# A nanobody against the N-terminal helix of a putative aldolase

The surface this nanobody covered began at the N-terminus of the target, a putative 4-hydroxy-4-methyl-2-oxoglutarate aldolase from Pseudomonadota. It ran along a helix carrying methionines, a leucine and an isoleucine among basic residues, then crossed to a second helix near the C-terminus.

Target sequence: MDKRMMNKTLTNIRRRLLALDTAAVSDALDSIYIAGGIPGIKPQVAGRKIAGPAFTVQYEAYEPEKNTFMNAGTYIDEVPEGAIIVVDNQGREDCTSWGNILTTKALQKKIAGTVIHGSARDIADIRNMNYPLFAANIFMVSGKNRARVRAVQCGLEISGVKIEPGDWIMGDDNGVVAIPRDRLMEVVLLAENVEKTEHQILGSINEGTRLEDARRTLGYAAPWGLKG

Starting nanobody: EVQLVESGGGLVQPGGSLRLSCAASGYISSILAMGWYRQAPGKGREFVAAIIPLGELDYADSVKGRFTISRDNSKNTVYLQMNSLRAEDTAVYYCAAERFTGGLIAYWGQGTQVTVSS

The predicted pose of the binder on its target:
């Protein structure tokens, strides 16, 4: 089956998110009582903005007496183009779960970016490759013999934020926000309305309207009044 | 669910024109994209044209310049104006619509026959 129409629709969704920022998306999520901003994860390559479906990866501490059958990083062969890898290594600062080899592979596969709840290494190389990495920490110690992949495409909880496989991830210089896949189009529309209202408020202020008055007038067309 | 009903197919001479219509009903408020695919005898379905969100238009190279897709949102109907028809355009034409509900889901009509006979 030719999938050209589906691919174009997904590209449209990504483009609409990339025209927004994480602040507008966070405000949209607030209006439907979803906490999507992920504390503690910072952009490591300035000026990069990402949007795409999550490919989740759960790490666990290495246990020498347990059988292990997953190599670190081999999951990347299964990650589709345009996805965002989300790694949960429980925020560990004592070892890393990402480096320049995985970055090189991600660029070859056109993976949209990587989000690490934990540490990454090789940061100079990654910046030179301009790969959009978001991580809690940067360190140099390998994850080999310290952490291993437990599961992929599983539910994660990072800093109190639940992330399911296929949830959409958005990131910019503010950080990372997760959008439940079942609410994605609702959130996109709400966030577009948030941005429209902000532009209208800024327009009024630039014409000399008092901030209090601009917000009162334009608040009745509030971003929360989205038509589906 | 979304139901799609095509109409406007028929027999036409080479160089002639037809206008296909596809009316959508059911859960239509969440439709993001609508378009047309076609299937010639013994072939797989191939893309023809689509309207993507924000009014973006996409056409297969084989129909570009000859076919025009348009939409009447008040009637929830998509049209395919087919001009300068060729024998190679002979196929069953299927309307497609895409909804986003936790993932992107495609819906199909039953198809309408277009026959271009020389």
């Amino acid at each position: 089956m030719d999938k050209r129409m589906m691919n174009k629709t997904l590209t449209n969704i990504r483009r609409r998110l990339l025209a927004l920022d994480t602040a507008a998306v966070s405000d949209a999520l607030d209006s439907i009582y979803i906490a999507g901003g992920i504390p503690g994860i910072k952009p490591q390559v300035a000026g990069r903005k990402i949007a795409g479906p999550a490919f989740t990866v759960q790490y666990e501490a290495y246990e020498p007496e347990k059988n292990t059958f997953m190599n670190a990083g081999t999951y990347i062969d299964e990650v589709p183009e345009g996805a965002i890898i989300v790694v949960d290594n429980q925020g560990r600062e004592d070892c890393t779960s990402w480096g320049n080899i995985l970055t090189t592979k991600a660029l070859q596969k056109k993976i949209a970016g990587t989000v690490i709840h934990g540490s990454a290494r090789d940061i100079a190389d990654i910046r030179n490759m301009n790969y959009p990495l978001f991580a809690a920490n940067i360190f140099m110690v390998s994850g080999k013999n310290r952490a291993r992949v437990r599961a992929v495409q599983c539910g994660l909880e990072i800093s109190g934020v639940k992330i399911e496989p296929g949830d959409w991830i958005m990131g910019d210089d503010n950080g990372v926000v997760a959008i439940p896949r079942d609410r994605l189009m609702e959130v996109v529309l709400l966030a577009e309305n948030v941005e429209k209202t902000e532009h209208q408020i800024l327009g009024s202020i630039n014409e000399g309207t008092r901030l209090e008055d601009a917000r009162r007038t334009l608040g009745y067309a509030a971003p929360w009044g989205l038509k589906g | 669910e979304v139901q799609l009903v095509e109409s406007g197919g028929g027999l036409v001479q080479p160089g002639g024109s037809l206008r296909l219509s596809c009316a959508a009903s059911g859960y239509i408020s969440s439709i993001l994209a609508m378009g047309w695919y076609r299937q010639a005898p013994g072939k797989g379905r191939e893309f023809v044209a689509a309207i993507i969100p924000l009014g973006e238009l996409d056409y297969a190279d084989s129909v570009k310049g000859r076919f025009t897709i348009s939409r009447d949102n008040s009637k929830n109907t998509v049209y395919l104006q087919m001009n300068s028809l060729r024998a190679e355009d002979t196929a069953v034409y299927y309307c497609a619509a895409e909804r986003f509900t936790g993932g992107l889901i495609a819906y199909w009509g039953q198809g309408t026959q277009v026959t271009v006979s020389s």

Every structure and every shift in binding described here was computed from modelled interfaces, and none was measured. Residues are numbered sequentially along each chain, without an antibody numbering scheme. Each step changed the nanobody and was compared with the parent sequence, the best design up to that point.

## CDR3 against the first helix

The first step, E98K in CDR3, made a far poorer predicted binder. The glutamate had rested on target M5 and M6, hydrogen bonding to the M6 backbone and to T9. The variant could not be placed reliably, so its contacts were unknown, but a positive charge may have been unwelcome between methionines on an already basic helix.

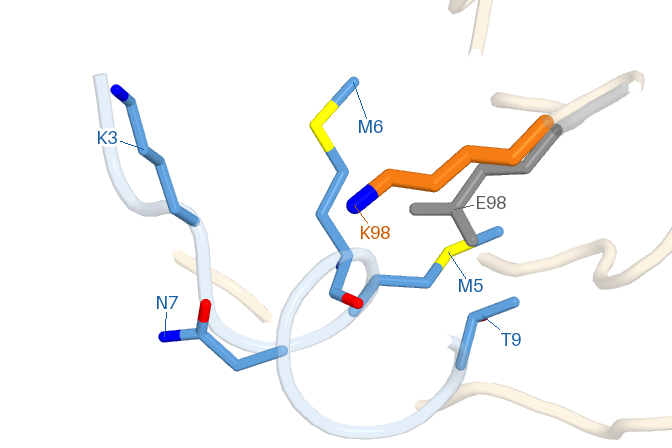
E98K laid onto the parent's pose near target M5, M6 and T9, with the old side chain in gray, the new one in orange and target residues in blue. The close-ups each come from a single predicted structure, whose polar contacts are dashed; some don't hold up in repeat predictions, and the text doesn't count them.

With E98T, predicted affinity increased. Threonine gave up the bond to the target's M6 backbone but kept the one to T9, and lay against M5, M6 and T9. Elsewhere, nanobody E56 gained a salt bridge to target K8, and the G102 backbone bonded to target R181. An uncharged side chain probably suited this greasy spot better, and T98 joined the parent sequence.

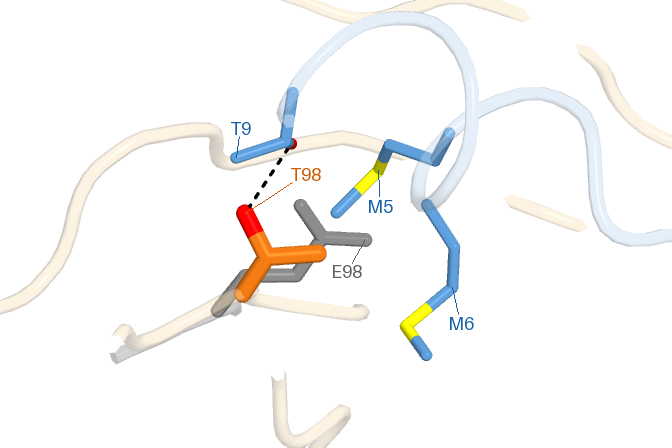
E98T beside target M5, M6 and T9.

## The flanks of the site

Together, P53N, D58W and G102K were predicted to weaken binding sharply. In the parent, CDR2's P53 touched target N12, D58 formed a salt bridge with target R4, and CDR3's G102 made backbone hydrogen bonds with target R181. Tryptophan could not have kept that salt bridge, but with no trustworthy model of the complex, the blame could not be divided.

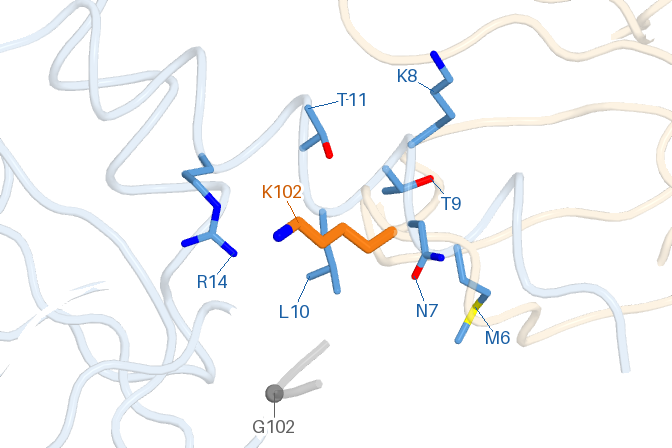
G102K laid onto the parent's pose, with target residues M6 through T11 and R14.

G102R alone also caused a large decrease in predicted affinity. Arginine reached target P165 and bonded to the backbone of Q153, but the glycine's bonds to R181 disappeared, as did the salt bridge from nanobody E56 to target K8. In this parent, the loop's hold on R181 may have been worth more than its replacements.

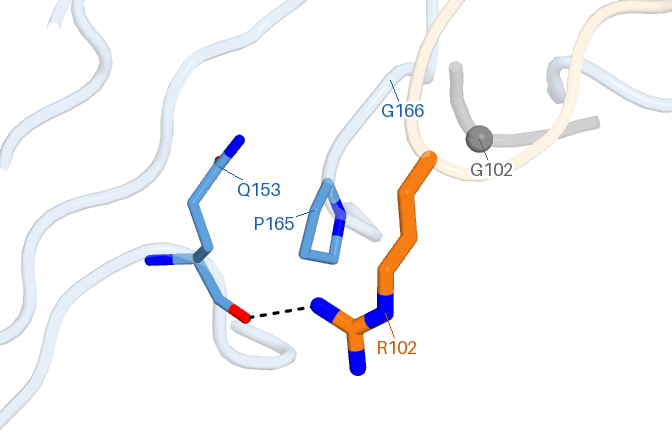
G102R near target Q153, P165 and G166, with the old binder laid onto the new pose.

## Around the target's methionines

The next step combined G35V, D58W and L104F, and was predicted to impair binding severely. Nanobody G35 had only grazed target M5, while L104 had fitted against target M6, T9 and L10. No dependable pose emerged. Crowding by the larger side chains was plausible, as was the cost of again removing D58's charge.

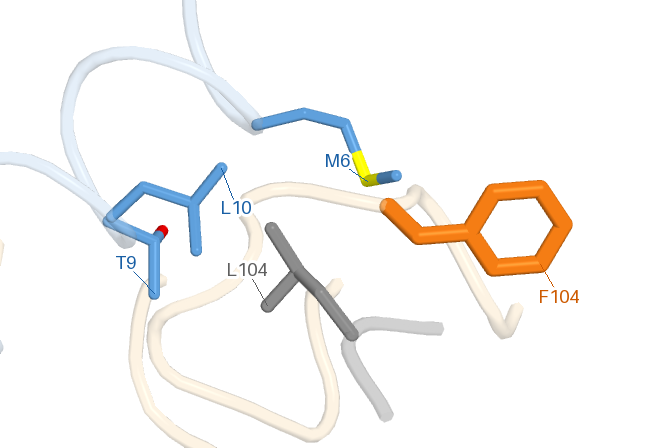
L104F laid onto the parent's pose beside target M6, T9 and L10.

A33S, I52S and A96N gave a much poorer predicted binder. Both alanines had touched target M5, and the isoleucine had leaned on target K8 and N12. The variant's position was uncertain, although making all of these nonpolar contacts polar could have left the helix poorly covered.

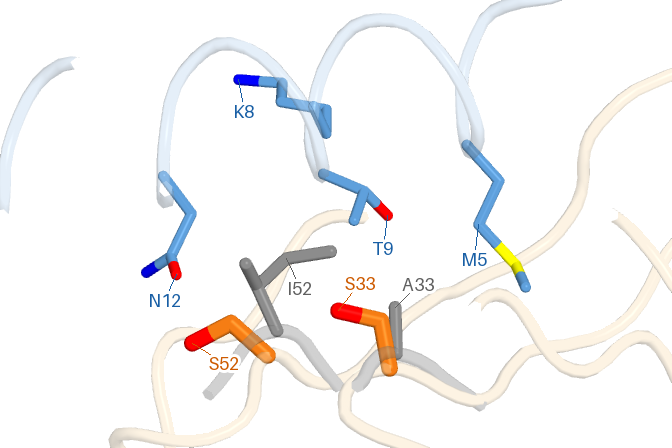
A33S and I52S laid onto the parent's pose near target M5, K8, T9 and N12.

## Where the two helices meet

L54F in CDR2 left predicted affinity about the same. The leucine had made no lasting contact, whereas phenylalanine spanned target N12, I13 and R16 on one helix and M185, V188 and L189 on the other. Losses elsewhere, including nanobody E56's salt bridge to target K8, may have offset that packing. The parent sequence stayed as it was.

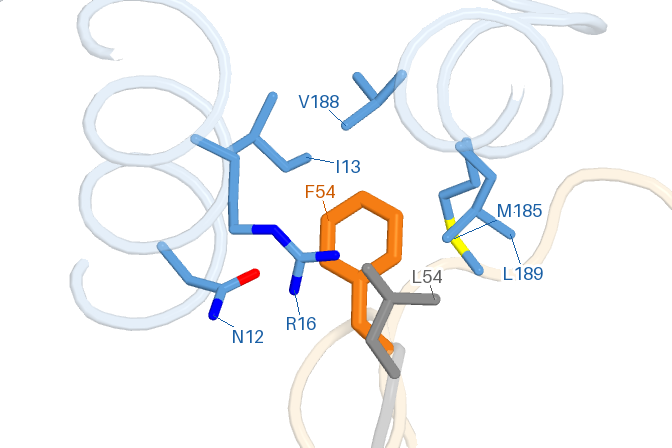
L54F among target N12, I13, R16, M185, V188 and L189, with the old binder laid onto the new pose.

Combining D58S, F100W and L104P was predicted to weaken binding greatly. This removed the charge facing target R4, enlarged the ring that sat on target I13, L184 and M185, and put a backbone-restricting proline opposite target M6, T9 and L10. Any of these could have mattered, and the complex was too uncertain to say which.

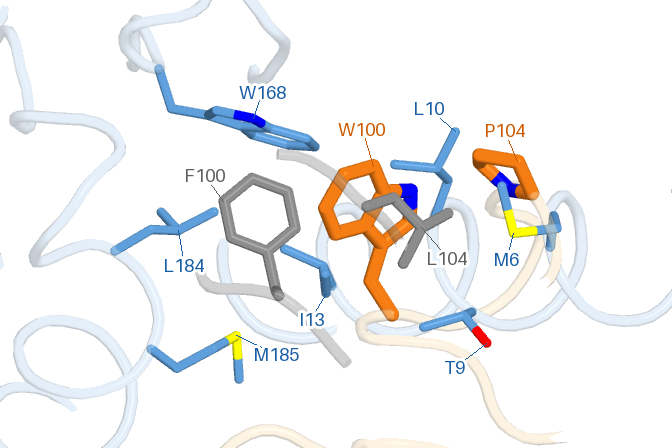
F100W and L104P laid onto the parent's pose near target M6, T9, L10, I13, W168, L184 and M185.

L54F returned alongside T101E and G103T, and the trio was predicted to improve binding. The ring again bridged both helices, and nanobody S30 gained contact with target D182. Position 101 went from brushing D182 to having no stable partner, while the new T103 only skimmed target P80 and Q153. Since L54F alone had been neutral, the CDR3 changes seemed to contribute, though their contacts did not show how. All three were carried forward.

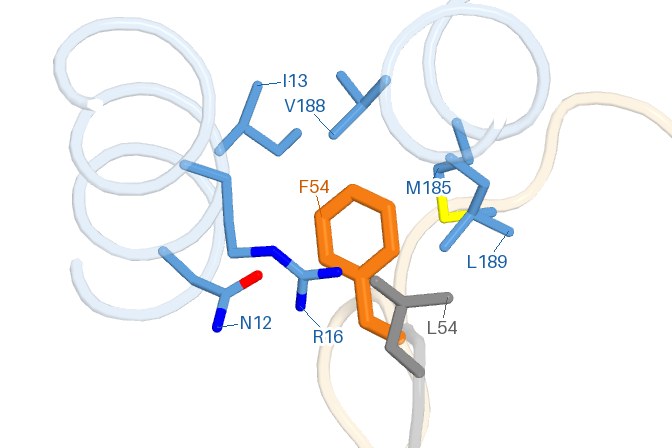
L54F between target N12, I13 and R16 and target M185, V188 and L189, with the old binder laid onto the new pose.

## CDR1 and CDR3 along the helix

Predicted affinity decreased with L32M in CDR1. Methionine met the same target residues as leucine, T9, I13 and M185, although nanobody S30 lost touch with target D182. The branched, less flexible leucine may simply have fitted better.

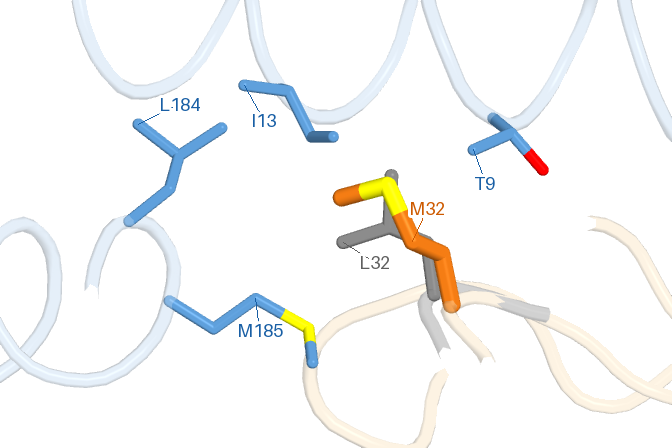
L32M beside target T9, I13, L184 and M185.

A33N, L104Y and A106I together yielded a poorer predicted binder. Asparagine added hydrogen bonds to target T9 and the M5 backbone, and isoleucine made fuller contact with target M6. Tyrosine kept target M6 and L10 but lost T9, and framework Y37 lost its own bond to the target's M5 backbone. The new interactions apparently did not repay the disturbance, and the set was dropped.

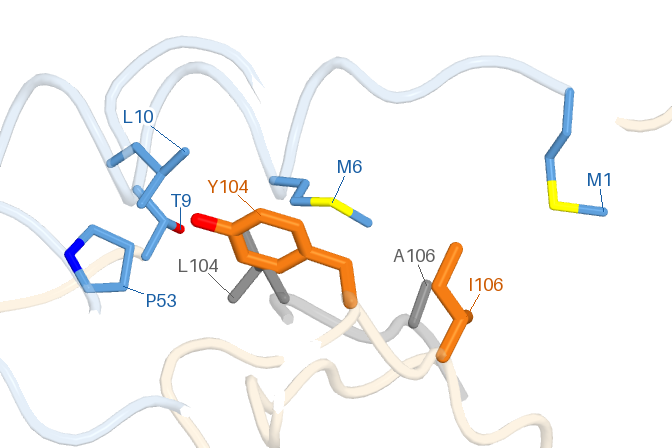
L104Y and A106I near target M1, M6, T9, L10 and P53.

T98L, G102R and I105T were predicted to strengthen binding. In this parent, T98 made only glancing contact with target M5, M6 and T9; leucine settled against all of them, as might be expected on a largely nonpolar patch. R102 exchanged the glycine's backbone bond to target Q153 for contact with P165, and position 105 stayed at the fringe of target M6.

Arginine may have been tolerated this time because G102 no longer held target R181, which now bonded to the backbone of nanobody E101. No change could be credited alone, and all three entered the parent sequence.

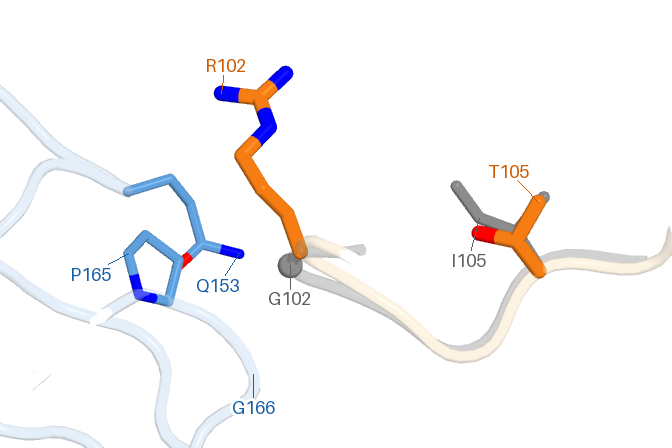
G102R and I105T, with target Q153, P165 and G166.

I28T in CDR1 made no appreciable difference to predicted affinity. Neither side chain engaged the target consistently, and the parent kept its isoleucine.

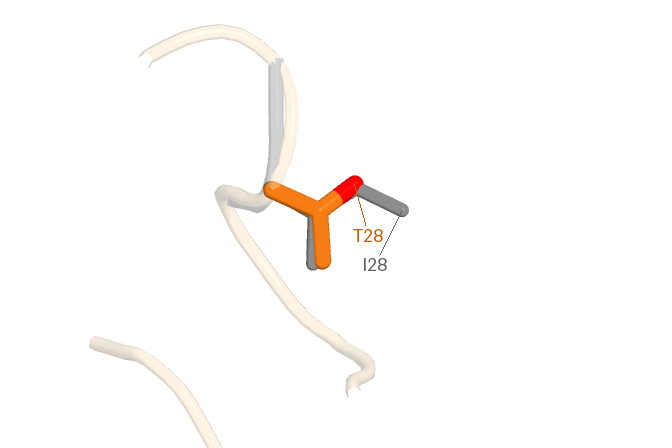
I28T, with no target residue close enough to be drawn.

## CDR2 and the basic side of the helix

P53M, E56Q and R99E were predicted to impair binding heavily. Methionine kept target I13 and M185 and reached L184, but abandoned the proline's contacts with T9 and N12. Glutamine preserved the hydrogen bond to target N12 without the salt bridge to R15, and position 99 lost its faint contact with target D182. Framework Y37 also came away from target M5, suggesting that the disruption spread beyond the changed residues.

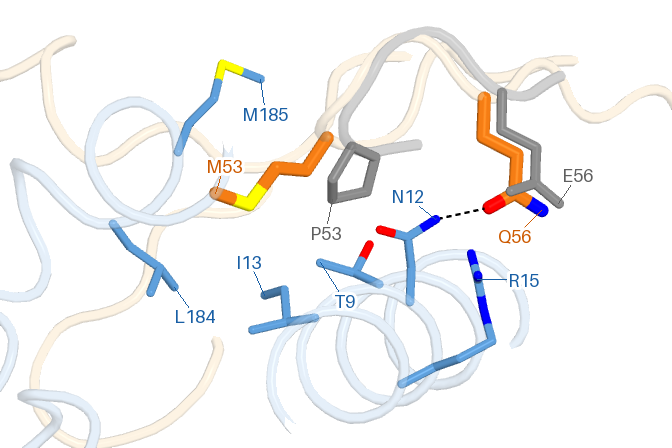
P53M and E56Q near target T9, N12, I13, R15, L184 and M185.

F54L, L98E and E101T restored three starting residues, and predicted affinity decreased steeply. Leucine at 54 touched only target R16, leaving the second helix. Glutamate at 98 recovered its hydrogen bonds to target M6 and T9 but put a charge back beside the methionines, while position 101 lost its backbone bond to target R181. The result fitted the value of nonpolar packing here, without isolating a cause.

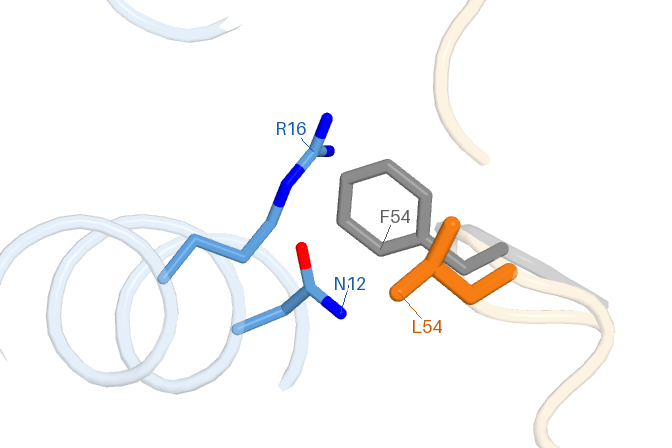
F54L near target N12 and R16, with the old binder laid onto the new pose.

I52Q, F54Y and E56H produced a far poorer predicted binder. Glutamine traded contact with target N12 for hydrogen bonds to M5 and T9. Tyrosine kept most of the ring's packing and bonded to the target's M185 backbone, but histidine lost both N12 and the R15 salt bridge, merely brushing target R16. The added hydrogen bonds may not have covered the cost of burying polar groups and losing that charge pair.

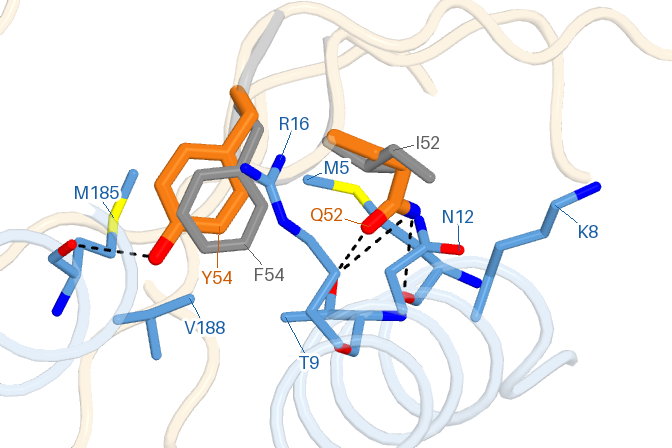
F54Y and I52Q near target M5, K8, T9, N12, R16, M185 and V188.

## The whole interface

The best design carried L54F, E98L, T101E, G102R, G103T and I105T. It was a far better predicted binder than the starting nanobody, with a confidently modelled interface.

Final nanobody: EVQLVESGGGLVQPGGSLRLSCAASGYISSILAMGWYRQAPGKGREFVAAIIPFGELDYADSVKGRFTISRDNSKNTVYLQMNSLRAEDTAVYYCAALRFERTLTAYWGQGTQVTVSS

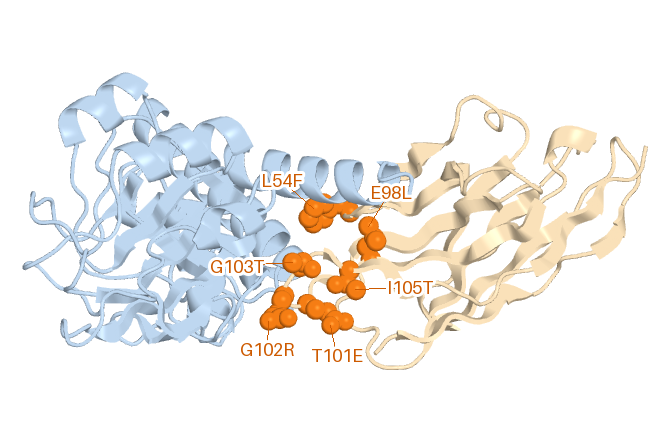
The final complex, with the target in pale blue, the nanobody in pale orange and side chains that differ from the start as orange spheres.

The predictions favored nonpolar cover for the target's M5, M6, T9 and L10, supplied by nanobody L98 and L104, with Y37, F47, A50 and A96 around M5. Farther along, nanobody L32, I52 and P53 followed the helix, and F54 bridged to target M185, V188 and L189, although that ring brought a gain only in combination. Nanobody F100 lay against the target's L10, P53, W168 and R181.

At the basic edge, the predictions favored acidic partners: nanobody D58 for target R4 and K8, and E56 for target R15. Every variant that replaced either fared much worse, though always alongside other changes. They argued against a charge at nanobody position 98, methionine at 32, and combinations that traded snug nonpolar contacts for bulk or extra hydrogen bonds. Arginine at 102 depended on context, and was favored only with accompanying changes in the rest of the binder.